Side-chain substitutions in a minibinder against molybdenum cofactor cytidylyltransferase

This site asked a binder to do several kinds of chemistry at once: pair backbone hydrogen bonds with exposed strands, cover greasy side chains, and accommodate a rim of amides and charges. The target was molybdenum cofactor cytidylyltransferase from Mesobacillus foraminis, possibly one domain of it. The starting binder had 63 residues, forming an N-terminal strand and two helices joined by an acidic loop.

Target sequence: MGRNKLGMRVGGGTIGGMAFHAAFQSNLDQIIVVTQKGDTLGWMEPPICPSSRWTQAECEEAAAGQAYSLRRGVQAAIECKSDGIVVLLADQPFVQSAMINHLLSIFRTIMEDGEEVGVIASRHEGRQQPPLLFSESQFSKLLKLRGDTGARKIIQGMPKNLCRSIDYQDWRPFYDIDTEDDYLWIMGNKH

Starting binder: VTAIILDFSDYEELMYLLYLLQNDDDDDDDEDDDERRRRFLAANRERRRATKERWRRRFDKEQ

Predicted complex (target, then binder):
């Protein structure tokens, strides 16, 4: 019997549950869990209680890729009147609330100073990656993504002064569990 | 600010989005957008695999 990878246990919870709880324990106002249609969130450990701070947003085309899940999440954030989004991946169970709070802190400081920002990215070994913060100013571009021909013309390059990065030395928060080998190695079962 | 928690299937799309948002040089080359995207994603996938192998090796050595 194969295991749903988000429901596989790592330390204090499941892969997806660890990522969710890092977000829930952060200073975020709202959390949107984007799932395929019919997902019961049964993979979530520790269990989550109903709360006004999180919602499930189902996406019928999620399996198709092509940014369908991202666009669904952005639409839900717009409905919540968000001034920005933090994008997290459910298969990165060791992401830390402190990393999320760092993005929020820099974002708030920039906005309070009357300055402009488009993206604040986490960075490790020179590579930008999730967790990512997008300012509301980028939502219309995100909604136009299709992952196909013409995407470049729709999404203009951003001047470098609208993109900020936060460097991290620790690789562990960025380790995504994609394969059985990824999982077994993390759990110490390398033999 | 609102978190959006996505499954891994959108990782490659996010990485390509970051590439597009940071590159404002439209040098008018004739490269097809689909070809550019495919080339980026293939390179990124290989880079990610190699990176995880390096992290594992480094961790094992330091134990």
């Amino acid at each position: 019997m194969g295991r749903n990878k988000l429901g596989m246990r790592v330390g204090g919870g499941t892969i997806g549950g660890m990522a969710f709880h890092a977000a829930f324990q952060s200073n975020l106002d709202q959390i949107i869990v984007v799932t395929q249609k019919g997902d019961t969130l049964g993979w979530m450990e520790p269990p989550i209680c109903p709360s006004s701070r999180w919602t499930q947003a189902e996406c019928e085309e999620a399996a198709a890729g092509q940014a369908y899940s991202l666009r669904r999440g952005v639409q839900a954030a717009i409905e919540c009147k968000s001034d920005g989004i933090v994008v997290l991946l459910a298969d990165q169970p060791f992401v830390q609330s402190a990393m999320i709070n760092h993005l929020l802190s820099i974002f708030r400081t920039i906005m309070e100073d009357g300055e402009e920002v488009g993206v604040i990215a986490s960075r490790h070994e020179g590579r930008q990656q999730p967790p990512l913060l997008f300012s509301e100013s980028q939502f219309s571009k995100l909604l136009k993504l299709r992952g196909d021909t013409g995407a470049r013309k729709i999404i203009q390059g951003m001047p470098k002064n609208l993109c900020r990065s936060i460097d991290y030395q620790d690789w562990r928060p960025f380790y995504d569990i994609d394969t059985e080998d990824d999982y077994l190695w993390i759990m110490g079962n390398k033999h | 600010v609102t978190a959006i928690i996505l499954d891994f299937s959108d990782y490659e799309e996010l990485m390509y989005l970051l590439y597009l948002l940071q590159n404002d040089d439209d040098d008018d080359d004739d490269e097809d957008d689909d070809e550019r995207r495919r080339r980026f994603l293939a390179a990124n996938r290989e880079r990610r695999r190699a990176t995880k192998e390096r992290w594992r090796r480094r961790f094992d050595k330091e134990q």

All structures and outcomes came from computational prediction, and none was measured. Substitutions were always made in the binder, on the best design so far, here called the working design.

Trial 1 introduced V1Y and R54P, and predicted binding became far weaker. At the binder's tip, tyrosine kept valine's packing against target L104 and F107 but lost target L28 and I85. Proline removed a salt bridge to target E125 and may have distorted the second helix. The starting design was retained.

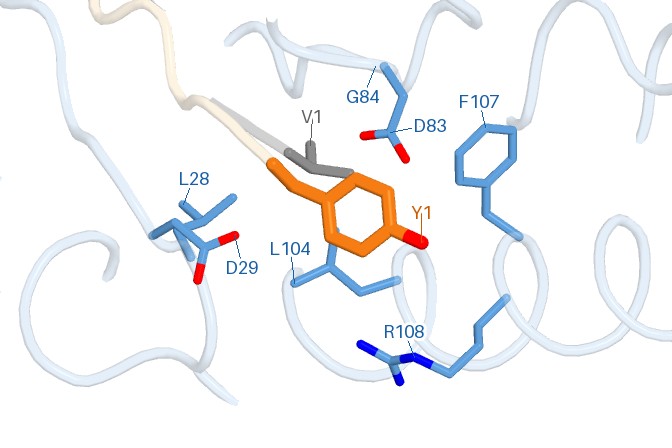
V1Y near target L28, L104 and F107, with the old side chain gray, the new one orange and target residues blue. Only one of the repeated predictions is pictured each time, with dashes for its possible hydrogen bonds; the text counts only contacts that most of the models share.

In trial 2, L18N and D24G were predicted to improve on the working design. In the first helix, asparagine still touched target L132 and replaced packing against target Q128 with a hydrogen bond, a natural match between amides. Glycine only grazed the target, but may have relaxed the acidic loop. Both were carried forward.

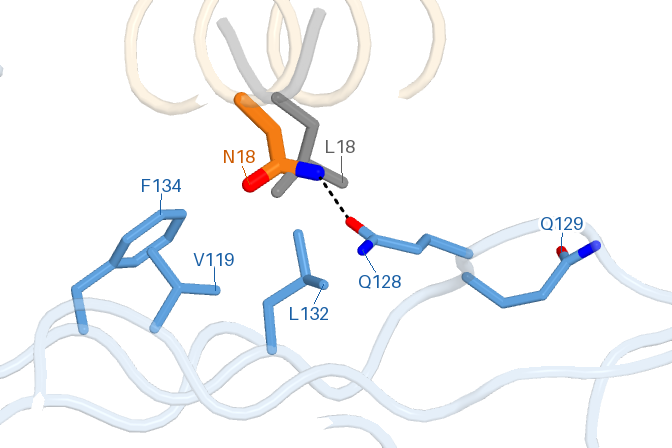
L18N beside target Q128, L132 and F134.

The trial 3 variant, M15I with R47E, was expected to bind less well. Methionine had reached from the first helix across target Q128, Q129, P130 and L132, where the shorter, branched isoleucine made little contact. Glutamate turned a charge clash with target R127 into a salt bridge, apparently without compensating. Neither was kept.

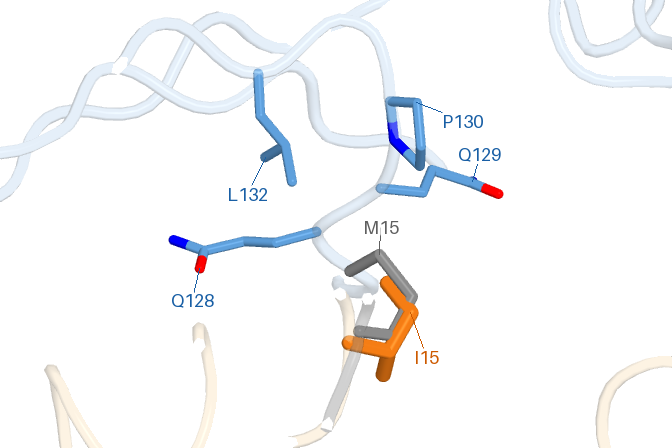
M15I beside target Q128, Q129, P130 and L132.

Trial 4 paired L6M with R37Y and bound less tightly in the model. Methionine preserved the strand's backbone bonds but traded leucine's packing on target V34, S69, V87 and L89 for target L70, suggesting a poorer fit. Tyrosine removed a positive charge near target R146 but made little contact. The pair was dropped.

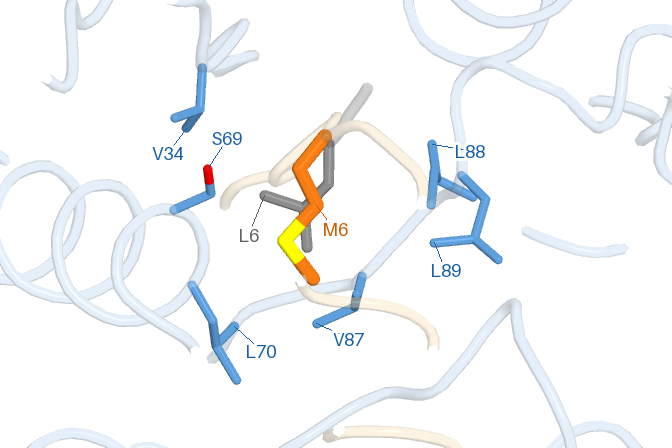
L6M among target V34, L70, V87 and L89.

With E13L and D28E in trial 5, predicted binding fell sharply. Leucine in the first helix kept contact with target Q66 and added target A67, while loop position 28 had no stable partner either way. These contacts did not explain so large a loss, and both were discarded.

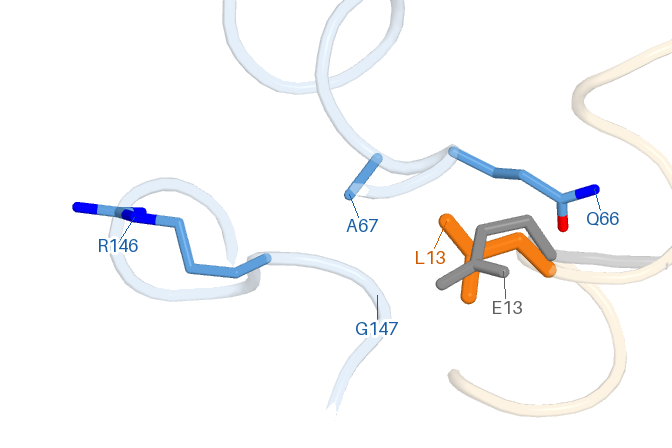
E13L beside target Q66 and A67.

Against the working design, D10S and L21V in trial 6 were predicted to make a better binder. Serine, like aspartate, only brushed the target. Valine, late in the first helix, kept target F134, K141 and L142, exchanged target M158 for Q138, and gained a backbone hydrogen bond to target K141. Its smaller size may have let the helix settle closer. Both were adopted.

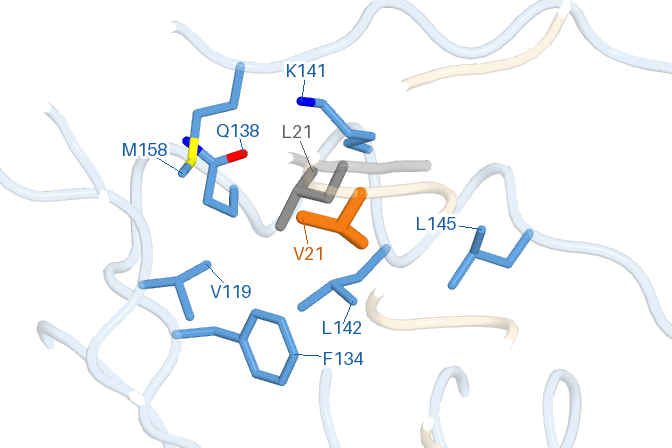
L21V among target F134, Q138, K141 and L142.

For I5L with N18F in trial 7, the prediction was little change. Leucine kept the strand pairing and exchanged target I31 for V33. Phenylalanine gave up the hydrogen bond to target Q128 but added packing on target V119, perhaps an even trade. The working design stood.

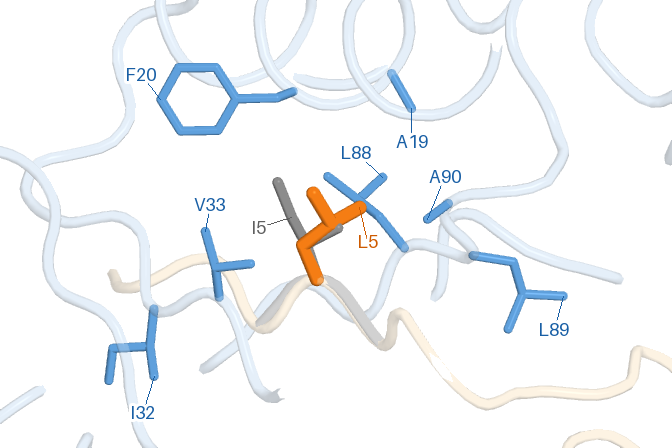
I5L among target F20, V33, L88 and A90.

Trial 8, S9K with V21T, bound far less tightly in the model. In the loop after the strand, lysine lost serine's packing on target L89 and its hydrogen bond to the target D91 backbone. Threonine left the F134 and L142 patch for target I155 as the pose shifted. A charge or hydroxyl may have suited these greasy neighbors poorly. Neither was kept.

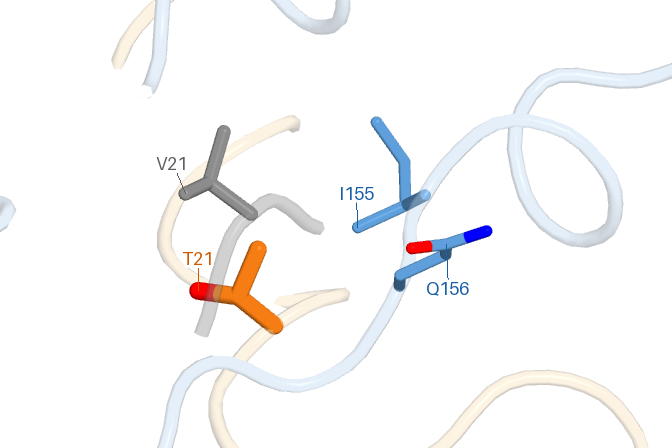
V21T near target I155 and Q156, with the old binder laid onto the new pose.

When trial 9 introduced S9M and D25P, predicted binding held steady. Methionine lost the hydrogen bond to target D91 but packed on both target Q66 and L89. Proline sacrificed a loop salt bridge to target R152 and hydrogen bonds to target I155, so gains and losses may have cancelled. The pair was not adopted.

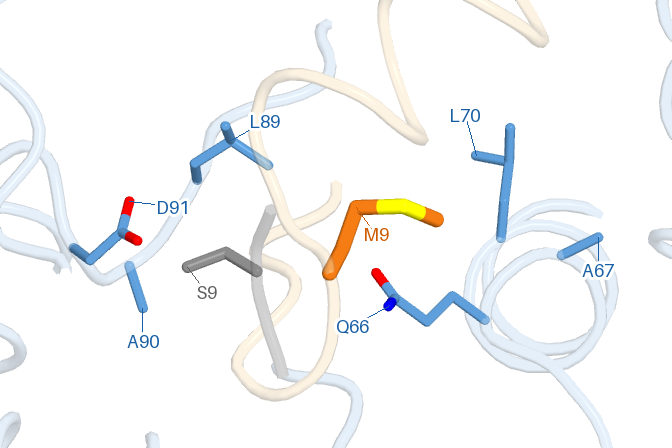
S9M near target Q66, L89 and D91.

In trial 10, D7A and S9M were predicted to improve on the working design. Just past the strand, alanine kept the backbone bond to target V34, removed a negative charge near target D39 and touched target W43. Methionine again spanned target Q66 and L89. Relief of repulsion plausibly helped, although D7A was never tested alone. Both were carried forward.

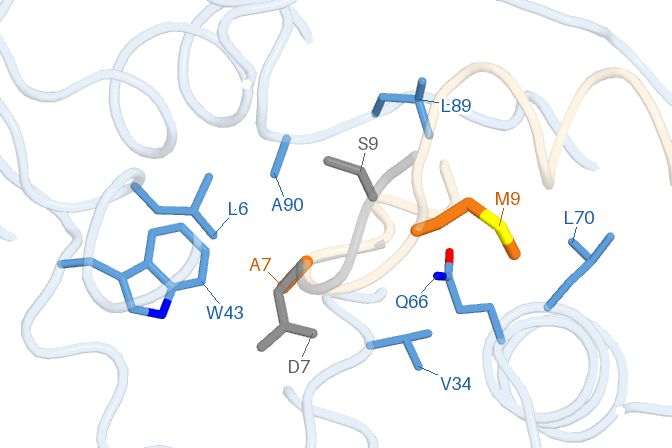
D7A and S9M with target V34, W43, Q66 and L89.

The trial 11 variant, T2V with I5L, was expected to bind about as well. Valine lost threonine's side-chain hydrogen bond to target S82 but packed on target A77, and leucine gave up target I31. Both preserved the strand's backbone pairing, which perhaps mattered more. Neither was kept.

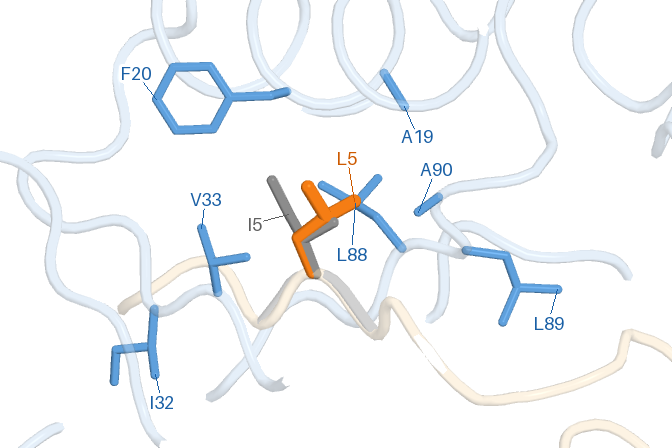
I5L among target F20, I32, V33 and L88.

Trial 12 combined L20I with D26N and bound about as tightly in the model. Isoleucine in the first helix kept target L145 and added target I155, while asparagine in the loop lost a backbone hydrogen bond to target R152. The working design stayed as it was.

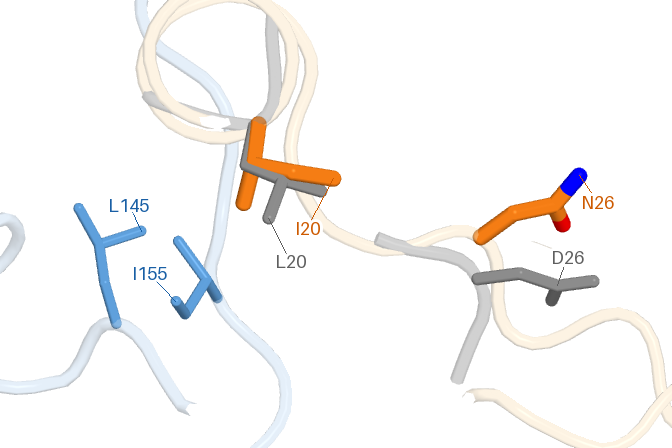
L20I and D26N, with target L145 and I155.

With D34N and R56K in trial 13, both in the second helix, predicted binding was essentially unchanged. Asparagine exchanged a salt bridge to target R146 for a hydrogen bond to the target D148 backbone. Lysine lost a hydrogen bond to target Y175 but preserved the salt bridge to target D182, suggesting that either cation could serve. Both were set aside.

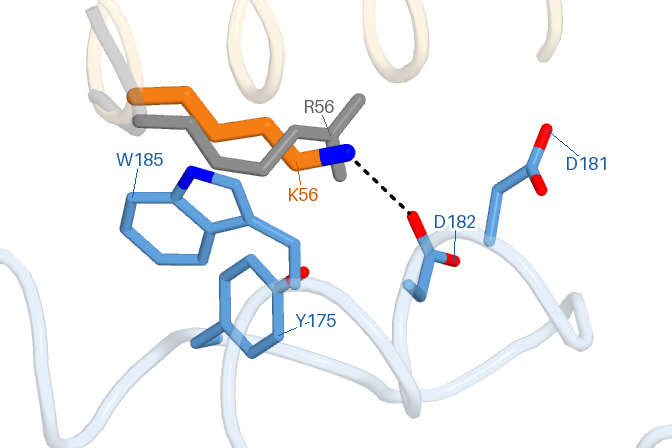
R56K beside target Y175, D182 and W185.

Against the working design, T2I and R47N in trial 14 were predicted to make little difference. Isoleucine, like valine earlier, kept the strand pairing without a hydroxyl. Asparagine removed the like charge beside target R127 but scarcely touched it. Neither was adopted.

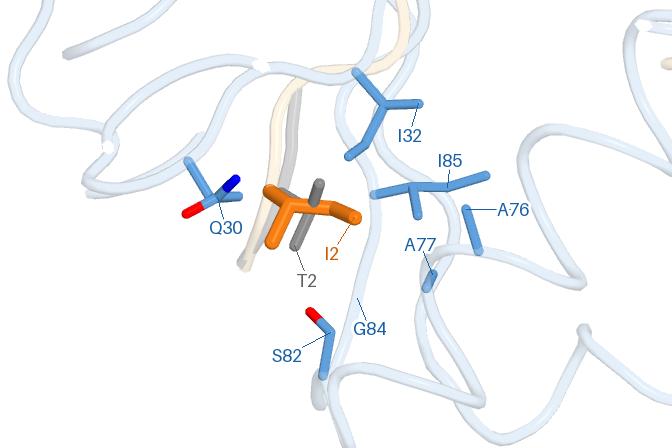
T2I beside target Q30, A77 and S82.

For M15L with G24I in trial 15, the prediction was weaker binding. Leucine, like isoleucine before it, failed to reproduce methionine's packing on target Q128 to P130. Isoleucine at 24 made only glancing contacts, and neighboring binder D25 lost its hold on target I155, possibly because the loop needed flexibility. Both were dropped.

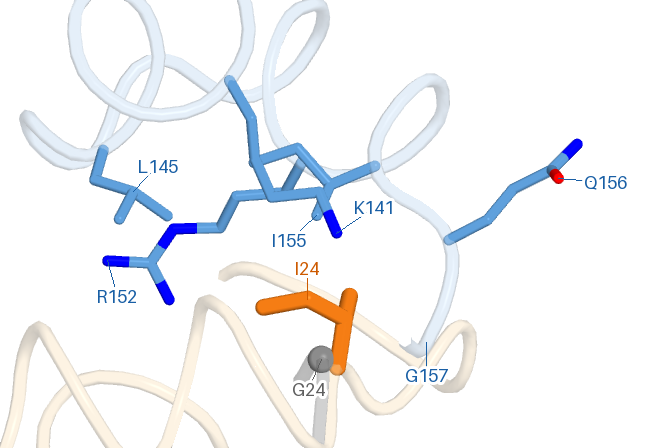
G24I near target K141, R152, I155 and Q156.

Trial 16, F8M with S10A, bound much like the working design in the model. In the loop after the strand, methionine kept target Q36 and A62 and added target T35. Alanine lost serine's hydrogen bonding to target Q66, with no evident net cost. Neither was kept.

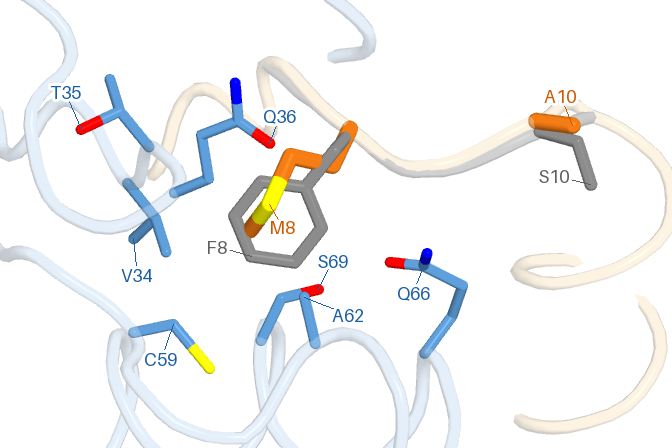
F8M and S10A near target T35, Q36, A62 and Q66.

When trial 17 introduced R48Y and R56Y, predicted binding weakened. The tyrosines still made hydrogen bonds from the second helix, but the arginines' salt bridges to target D176 and D182 were gone. This acidic patch probably preferred positive charge, and the arginines were retained.

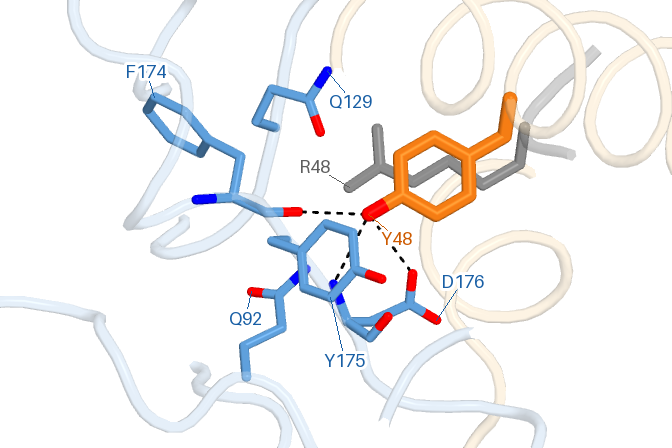
R48Y beside target Q129, F174 and D176.

In trial 18, Q22E and R58Q were predicted to leave binding about the same. Glutamate at the end of the first helix preserved hydrogen bonds to target Q128 and M158 and added packing on target C163. Glutamine lost a second-helix salt bridge to target E125. Neither was adopted.

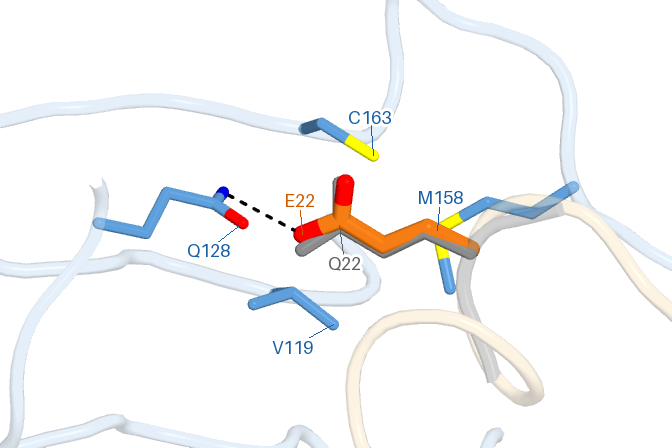
Q22E beside target Q128, M158 and C163.

The best design overall came from trial 10 and carried D7A, S9M, D10S, L18N, L21V and D24G. It was predicted to bind far better than the starting design, with a confidently modelled interface.

Final binder: VTAIILAFMSYEELMYLNYLVQNGDDDDDDEDDDERRRRFLAANRERRRATKERWRRRFDKEQ

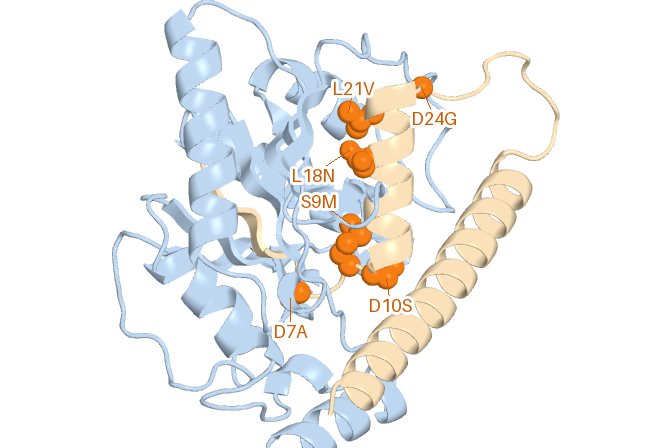
The final complex, with the target pale blue, the binder pale orange and side chains that differ from the start as orange spheres.

Because substitutions came in pairs, preferences at single positions remained inferences. The predictions favored a largely aliphatic strand at binder positions 1 to 6, paired with target Q30 to V34 and G84 to A90. Valine at 1 and leucine at 6 were worth keeping, while 2 and 5 accepted similar aliphatic residues. Just beyond it, they favored small, uncharged residues at 7 and 10 and methionine at 9.

Along the first helix, the predictions favored glutamate at 13, methionine's reach at 15, asparagine or phenylalanine at 18 and a compact hydrophobe at 21, followed by glycine at 24. In the second helix, they favored cations at 48 and 56 facing target D176 and D182. Binder K52, W55 and F59 also anchored this acidic and aromatic patch but were never varied. The changes to avoid, on this evidence, were tyrosine at 1, 48 or 56, branched residues at 15 or 24, lysine at 9, threonine at 21 and proline within the second helix.